# Minibinder design against an SGNH/GDSL hydrolase

A tryptophan touched by both helices of the starting minibinder marked this site on the target, an SGNH/GDSL hydrolase family protein from the Terrabacteria group. All structures and binding effects here were computed, and none was tested in the laboratory.

Target sequence: MRFVAIGDSFTEGVGDVLPDGRERGWADLAAQGWADAAGHPIQYANLAIRGKLAWPIVEEQLEPALALRPTHLSFNGGGNDMLRPRTDVEHIADAFSRVLRRCDVEGVTMILLSGANPSGQLPMGSLVQRRGDLLSEAVLRRVEDRPDVIRALNWPDRELSRG

Starting binder (63 residues): MTDAEEFLKALEIAEEQAKKGIFPSPEEIVINGKMYYPIKTKGNYKKAIKEIEAQKKEVKKQL

Backbone model:
């Protein structure tokens, strides 16, 4: 198994700081969980960078990730985009279709996620929540005929949104 | 086992280890295209645990 993760701060693992000053998130833990389940080491890389919008992730991280010849690729994006006014939800969802198309060509299993959902922490978070819900719906429409895509979307989760 | 079931199992193991304060830590913090094997390290992983719990809920809907 060769697991490569792309995305923003959610996948980079911002927030949990280790004693040596490093940060580790869900992707680092999942890589170890796969190794433990398999009973042997796996290969892993995390290319995620905090602060990225969905299309910059695709433009900057996707081809470098695929050059590592992964068996599994996780993509998260869109959370930072939802904080911006006049965000085009359908255009952002097209980023997910691009990742899926590239994964299909390369024979890679796609794991799709959204970004972190801060709506439960914001004074007017219901507007941000609604836009993220629309993005999640748009993304799910693009994969509705693809049961082989692992759907780990985290945006709708109300517990995660409360921090 | 399907890919979604395998991922869910990996998340369950990861969550269990993280709650014990045992995390992977690569020997090298090179993000620019290097592959590495995860190495377990002690730490506090409160945010990562919440993220894994949310992912598990979503993956379970697919099974």
């Amino acid at each position: 198994m060769r697991f490569v993760a792309i995305g923003d701060s959610f996948t980079e693992g911002v927030g949990d700081v280790l004693p040596d000053g490093r940060e580790r998130g869900w992707a680092d833990l999942a890589a170890q969980g796969w190794a433990d389940a398999a009973g042997h080491p796996i290969q892993y890389a995390n290319l995620a960078i905090r602060g990225k919008l969905a299309w910059p992730i695709v433009e900057e991280q996707l081809e470098p990730a695929l050059a590592l010849r992964p068996t599994h690729l996780s993509f998260n994006g869109g959370g930072n985009d939802m904080l911006r006014p006049r965000t085009d939800v359908e255009h952002i969802a097209d980023a997910f279709s691009r990742v899926l198309r590239r994964c299909d060509v390369e024979g890679v299993t796609m794991i799709l996620l959204s970004g972190a959902n801060p709506s439960g922490q914001l004074p007017m978070g219901s507007l941000v929540q609604r836009r993220g819900d629309l993005l999640s719906e748009a993304v799910l429409r693009r994969v509705e005929d693809r049961p082989d895509v692992i759907r780990a979307l985290n945006w709708p989760d109300r517990e995660l949104s409360r921090g | 086992m399907t890919d979604a079931e395998e991922f869910l199992k990996a998340l369950e193991i990861a969550e269990e280890q993280a709650k014990k304060g045992i995390f992977p830590s690569p020997e090298e913090i090179v993000i620019n295209g290097k592959m590495y094997y995860p190495i377990k390290t002690k730490g506090n992983y409160k945010k990562a645990i919440k993220e894994i719990e949310a992912q598990k809920k979503e993956v379970k809907k697919q099974l």

Each round edited the template, meaning the best design so far. Edited residues belong to the binder, and the residues they touched belong to the target.

Round 1. Ala10Gln/Met35Val/Glu51Tyr changed a first-helix alanine against Gly33 and Trp34, a loop methionine on the patch around Tyr44, and a second-helix glutamate against Phe10 and Leu160. By the model, binding became much less likely. The binder could not be placed reliably, so no contacts explained the loss.

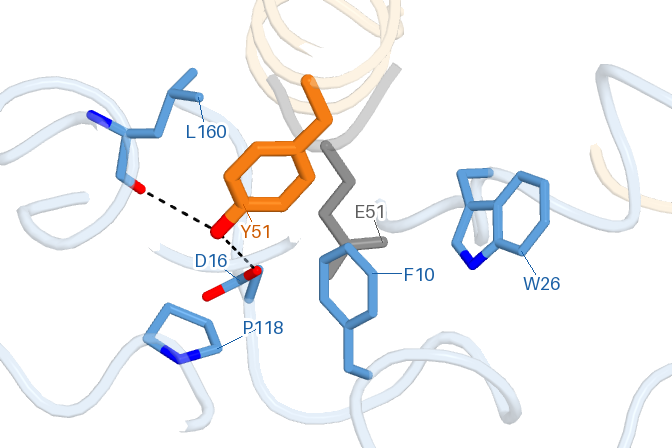
Glu51Tyr is shown near target Phe10, Trp26 and Leu160, with the old side chain gray, the new one orange and target residues blue. In every panel, a dashed line is a polar contact in that particular model; the text counts only contacts that most of the models share.

Round 2. In Ile31Leu/Lys47His/Glu51Gln, the isoleucine had no stable partner, the lysine hydrogen-bonded to Val14 and Asp16, and the glutamate touched Phe10 and Leu160. The edits were expected to enhance affinity and entered the template. Leu31 stayed free, His47 rested on Gly15, and Gln51 bonded to the backbones of Phe10 and Trp26. An amide can donate hydrogen bonds where a carboxylate cannot, which may have contributed.

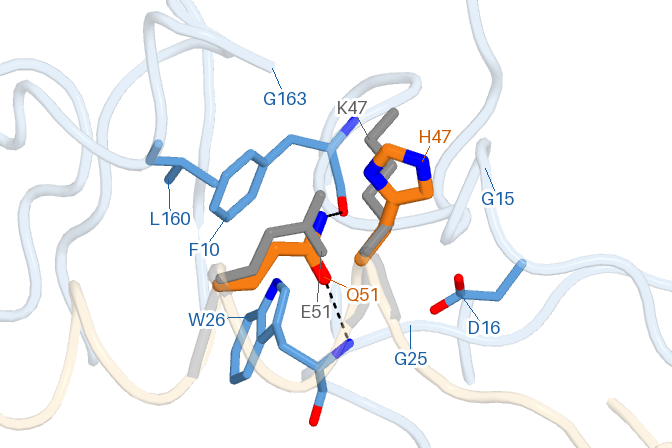
Glu51Gln and Lys47His appear with target Phe10, Gly15, Asp16 and Trp26.

Round 3. Pro24Lys/Lys34Tyr/Tyr45Phe altered three loop residues: the proline lay on Gln32, the lysine grazed Ala45 and Leu68, and the tyrosine met Leu18 and Leu29. The model made this variant less likely to bind. Lys24 formed a salt bridge with Asp36, Phe45 kept both neighbours, and Tyr34 found none. Binder Gln51 lost its two bonds to the target backbone, a possible cause.

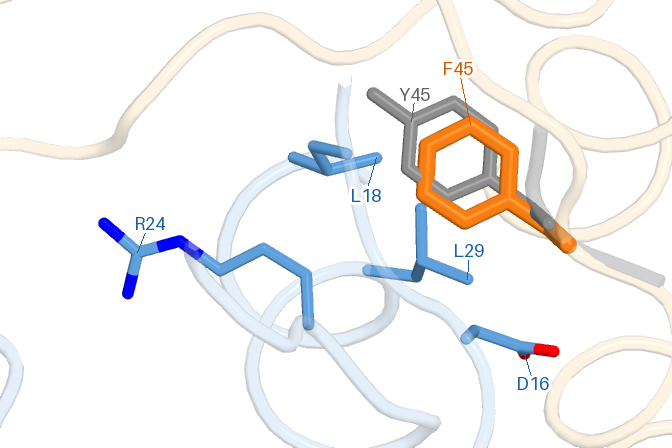
Tyr45Phe is drawn beside target Leu18 and Leu29.

Round 4. Phe7Leu/Glu27Arg replaced a first-helix ring nestled among Trp26, Trp34, Ile111 and Ile150, plus an unengaged strand residue. Reduced affinity was expected. Arg27 found no partner, and Leu7 reached only Trp34 and Ile111, suggesting that it underfilled this hydrophobic pocket.

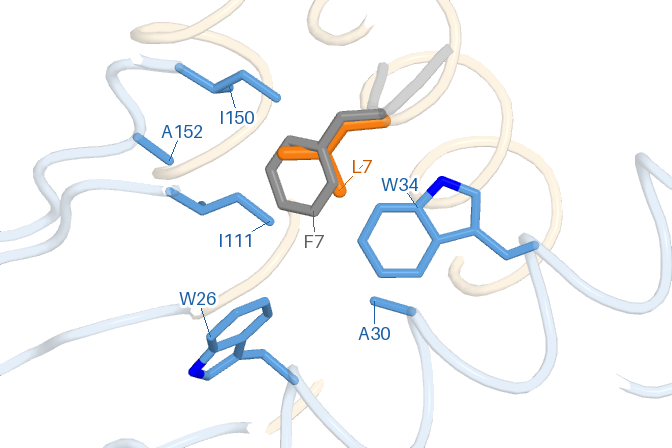
Phe7Leu is shown among target Trp26, Trp34, Ile111 and Ile150.

Round 5. Ala10Ile/Lys42Ile/His47Phe changed the alanine against Gly33 and Trp34, a loop lysine skimming Pro19, and the histidine on Gly15 and Asp16. Binding was less likely, by the model. Ile10 added Ala30 and Phe47 added Leu160, but binder Asp3, Phe7 and Lys9 each lost a contact. Extra bulk at position 10 may have displaced the first helix.

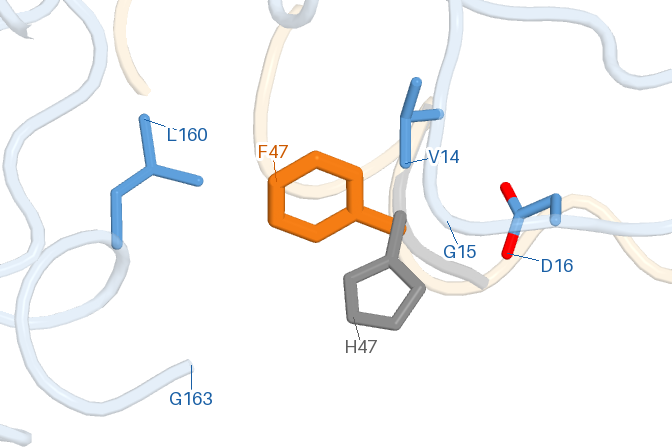
His47Phe appears near target Gly15, Asp16 and Leu160.

Round 6. Before Phe23Trp/Val59Ile/Gln62His, the loop phenylalanine touched Leu29, the second-helix valine lay on Ala152, and the glutamine bonded to the backbones of Pro147, Val149 and Arg151. The set was expected to reduce affinity. Trp23 and Ile59 gained neighbours, but His62 made none of those bonds, which perhaps outweighed the added packing.

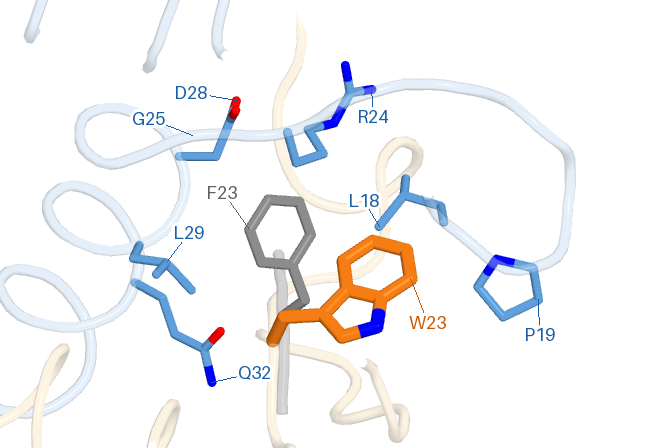
Phe23Trp is drawn with target Leu18, Arg24 and Leu29.

Round 7. Pro24Lys/Tyr45Phe revisited the proline on Gln32 and the tyrosine on Leu18 and Leu29. The pair was more likely to bind, by the model, and was carried forward. The backbone of Lys24 bonded to Gln32, plausibly through the amide hydrogen that proline lacks, while Phe45 retained the ring's contacts. Comparison with round 3 implicated Lys34Tyr as the liability in that setting.

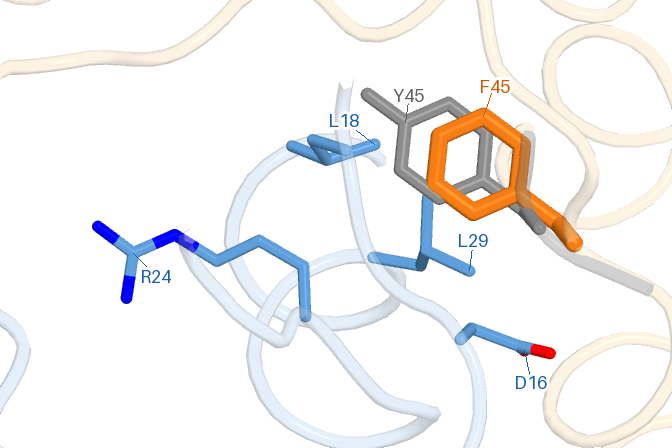
Tyr45Phe appears alongside target Leu18, Arg24 and Leu29.

Round 8. Ala18Ile/Ile29Leu changed a first-helix alanine on target Leu29 and a strand isoleucine brushing Tyr44 and Ala45. The expected effect was reduced affinity. In a shifted pose, Ile18 kept its partner and the new leucine met Gln43, while binder Phe23 left Arg24 and Asp28. The larger residue at position 18 may have disturbed that loop.

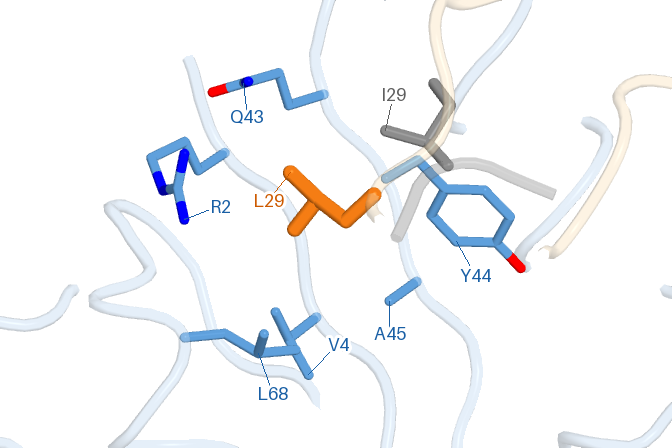
Ile29Leu is shown near target Gln43, Tyr44 and Ala45, with the old binder overlaid on the new pose.

Round 9. Glu28Ile/Ile29Glu/Lys34Tyr involved three residues of which only the isoleucine reached the target, lightly, at Tyr44 and Ala45. Expected to enhance affinity, all three edits were kept. Ile28 packed against Ala31 and Gln32, Glu29 paired its backbone with Ile42 and Tyr44 and bonded to Gln43, and Tyr34 covered Ala45, Leu47 and Leu68. The binder strand had apparently docked along the target's, giving the previously unhelpful tyrosine a surface to rest on.

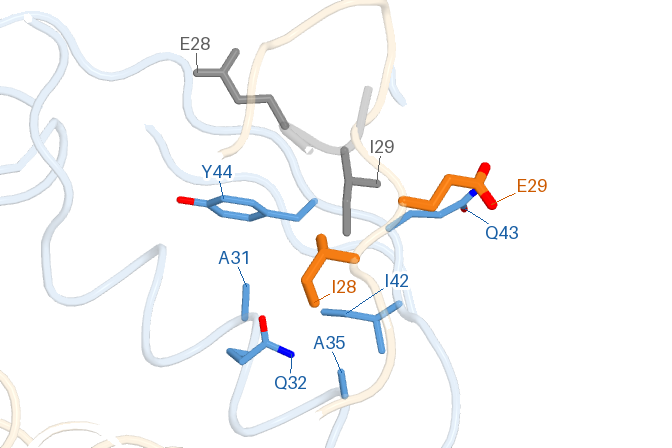
Glu28Ile and Ile29Glu appear with target Ala31, Gln32, Ile42 and Tyr44, with the old binder overlaid on the new pose.

Round 10. Phe7Ile/Glu29Gln/Phe45Arg replaced the ring between Trp26 and Trp34, the glutamate paired with Ile42 and Tyr44, and the ring now on Asp16, Arg24 and Leu29. The model rated binding far less likely and gave no dependable pose. An underfilled pocket or repulsion from target Arg24 was conceivable, but no contacts could confirm either.

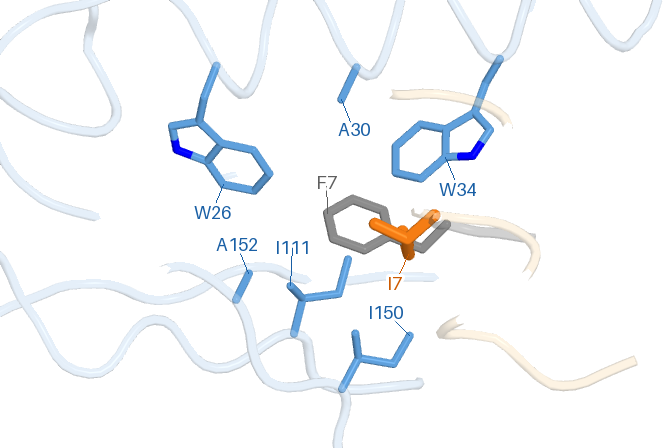
Phe7Ile is drawn among target Trp26, Trp34 and Ile111.

Round 11. Leu31Ile/His47Lys restored two starting residues. By now the leucine touched Gln43, Tyr44 and Leu68 and paired with the Tyr44 backbone, while the histidine only skimmed Val14, Leu160 and Gly163. Affinity was expected to fall sharply. Lys47 regained its original bonds, but Ile31 touched only Arg2 and Leu68. Branching close to the backbone may have fitted poorly once this segment had docked.

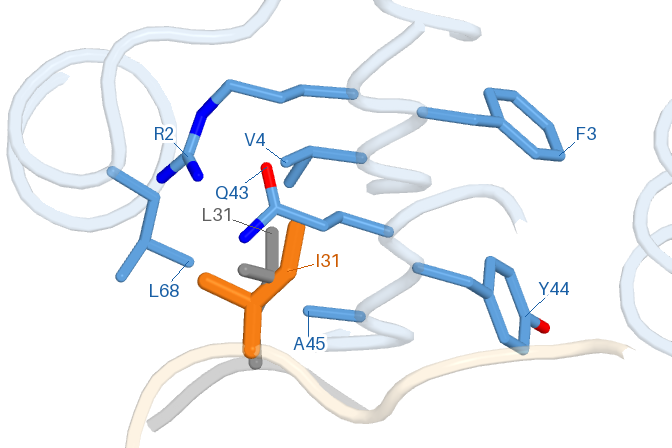
Leu31Ile is shown with target Arg2, Tyr44 and Leu68.

Round 12. Glu29Tyr/Phe45Tyr changed the glutamate bonded to Ile42, Gln43 and Tyr44 and the ring on Asp16, Arg24 and Leu29. The result was less likely to bind, by the model. Tyr45 lay on Leu18 and Leu29, while Tyr29 scarcely reached the target strand, so lost pairing was a likely cause.

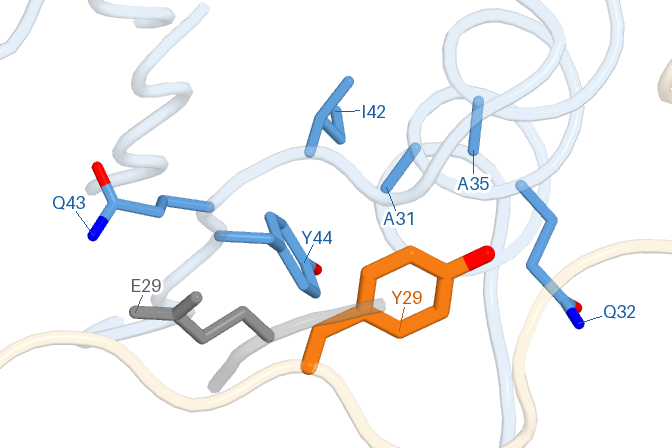
Glu29Tyr appears beside target Ile42, Gln43 and Tyr44.

Round 13. Met35Ile/Thr41Glu altered a loop methionine that now just grazed Arg22 and a threonine with no regular partner. The edits were expected to enhance affinity and joined the template. Neither new residue engaged the target steadily, and binder Glu29 gained Pro41 but lost its bond to Gln43. These contacts did not explain the gain.

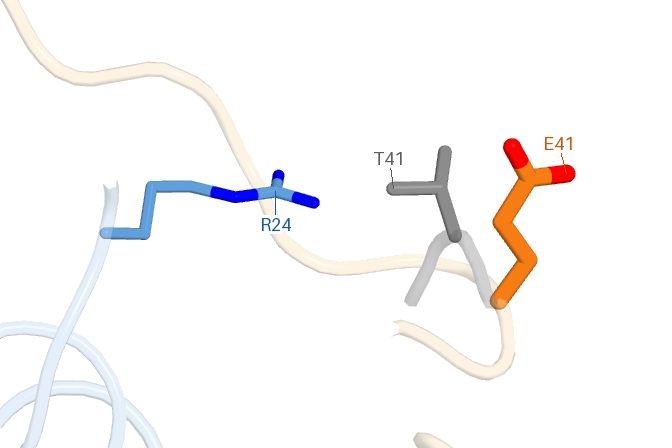
Thr41Glu is drawn with target Arg24.

Round 14. Ile13Val/Lys24Asp/Tyr37Glu changed a first-helix isoleucine on Gly33 and Ala37, the lysine on Asp36, and a loop tyrosine at Arg22 and Arg24. By the model, binding became less likely. Val13 touched Gly33 and Asp36, and Glu37 formed a salt bridge with Arg22, but Asp24 lost contact, possibly repelled by target Asp36.

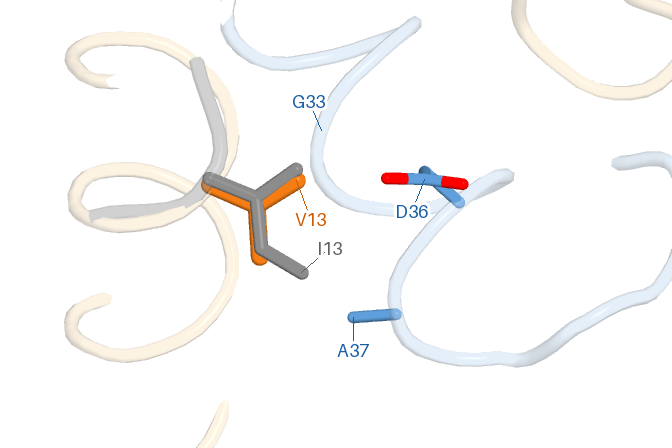
Ile13Val is shown near target Gly33, Asp36 and Ala37.

Round 15. Glu27Lys/Phe45Tyr/Gln51Glu replaced a strand glutamate now at Pro41 and Ile42, the ring on Leu29, and the glutamine among Phe10, Trp26 and Leu160. A large reduction in affinity was expected. Lys27 kept only its backbone bond to Ile42, Tyr45 added Leu18, and Glu51 retained just Phe10. Placing charge in that nonpolar pocket may have been costly, as may binder Glu41 approaching target Asp20.

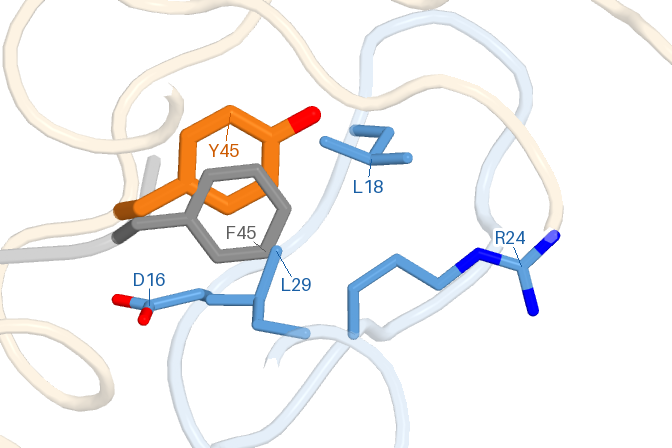
Phe45Tyr appears with target Leu18 and Leu29.

Round 16. Glu29Met/Gln55Lys changed the glutamate at Pro41 and Ile42 and a second-helix glutamine against Trp26, Leu113 and Ala152. The model made binding much less likely. Lys55 added Phe10 and a bond to Asn154, Met29 paired with Tyr44, and binder Glu27 lost its pairing with Ile42. A slipped strand or a partly buried charge could have been responsible.

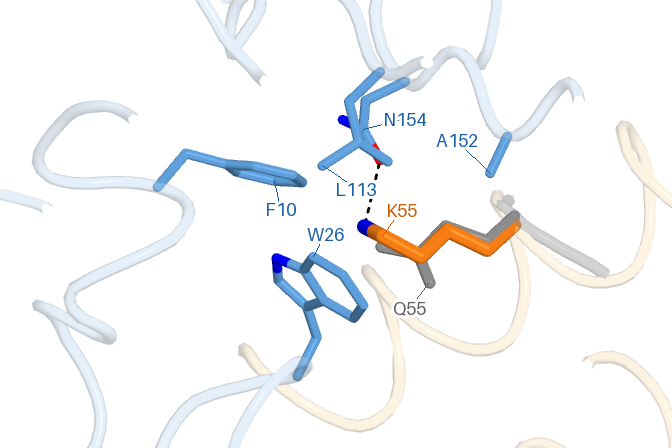
Gln55Lys is drawn among target Trp26, Leu113, Ala152 and Asn154.

Round 17. Leu31Glu/Ile39Asp replaced the leucine on the patch around Tyr44 and Leu68 and a loop isoleucine touching Arg24, Asp28, Leu29 and Gln32. The pair was expected to reduce affinity greatly. Neither acid held on to the target, and binder Tyr34 left Ala45 and Leu47. Carboxylates probably preferred water to these packed positions.

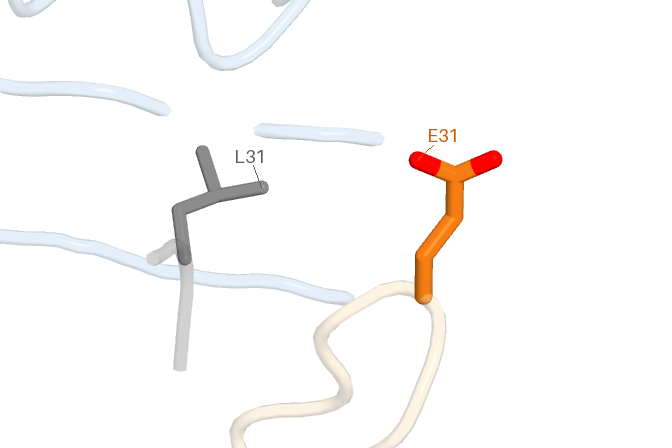
Leu31Glu is shown with the old binder overlaid on the new pose.

The best design overall came from round 13 and was, by the model, far more likely to bind than the start. It carried Pro24Lys/Glu28Ile/Ile29Glu/Ile31Leu/Lys34Tyr/Met35Ile/Thr41Glu/Tyr45Phe/Lys47His/Glu51Gln.

Final binder: MTDAEEFLKALEIAEEQAKKGIFKSPEIEVLNGYIYYPIKEKGNFKHAIKQIEAQKKEVKKQL

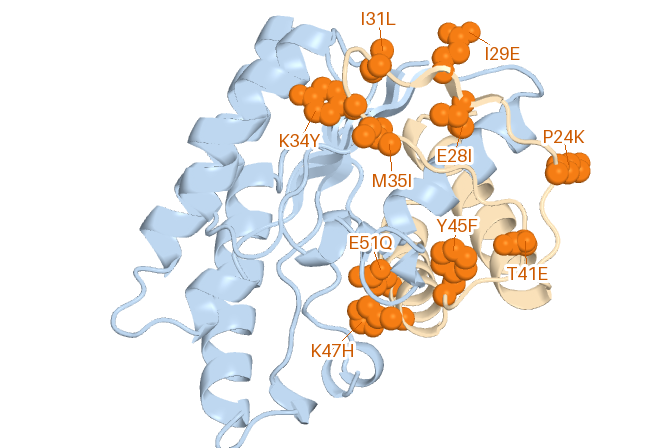
The final complex is shown with the target pale blue, the binder pale orange and side chains that differ from the start as orange spheres.

Although edits came in groups, leaving single positions uncertain, the predictions favored a consistent pattern. Around target Trp26, they favored a binder with an aromatic ring at position 7, a small residue at 10 and neutral glutamines at 51 and 55, with another glutamine at 62 bonding to the target backbone. Along target Ile42 to Tyr44, they favored backbone pairing through binder Glu27 and Glu29, supported by packing from Ile28, Leu31 and, once the strand had docked, Tyr34. In the binder's loops, they favored lysine at 24, isoleucine at 39 and phenylalanine at 45. They disfavored bulk at 10, an acid facing target Asp36, charge at 31, 39, 51 or 55, and added contacts that came at the cost of strand pairing.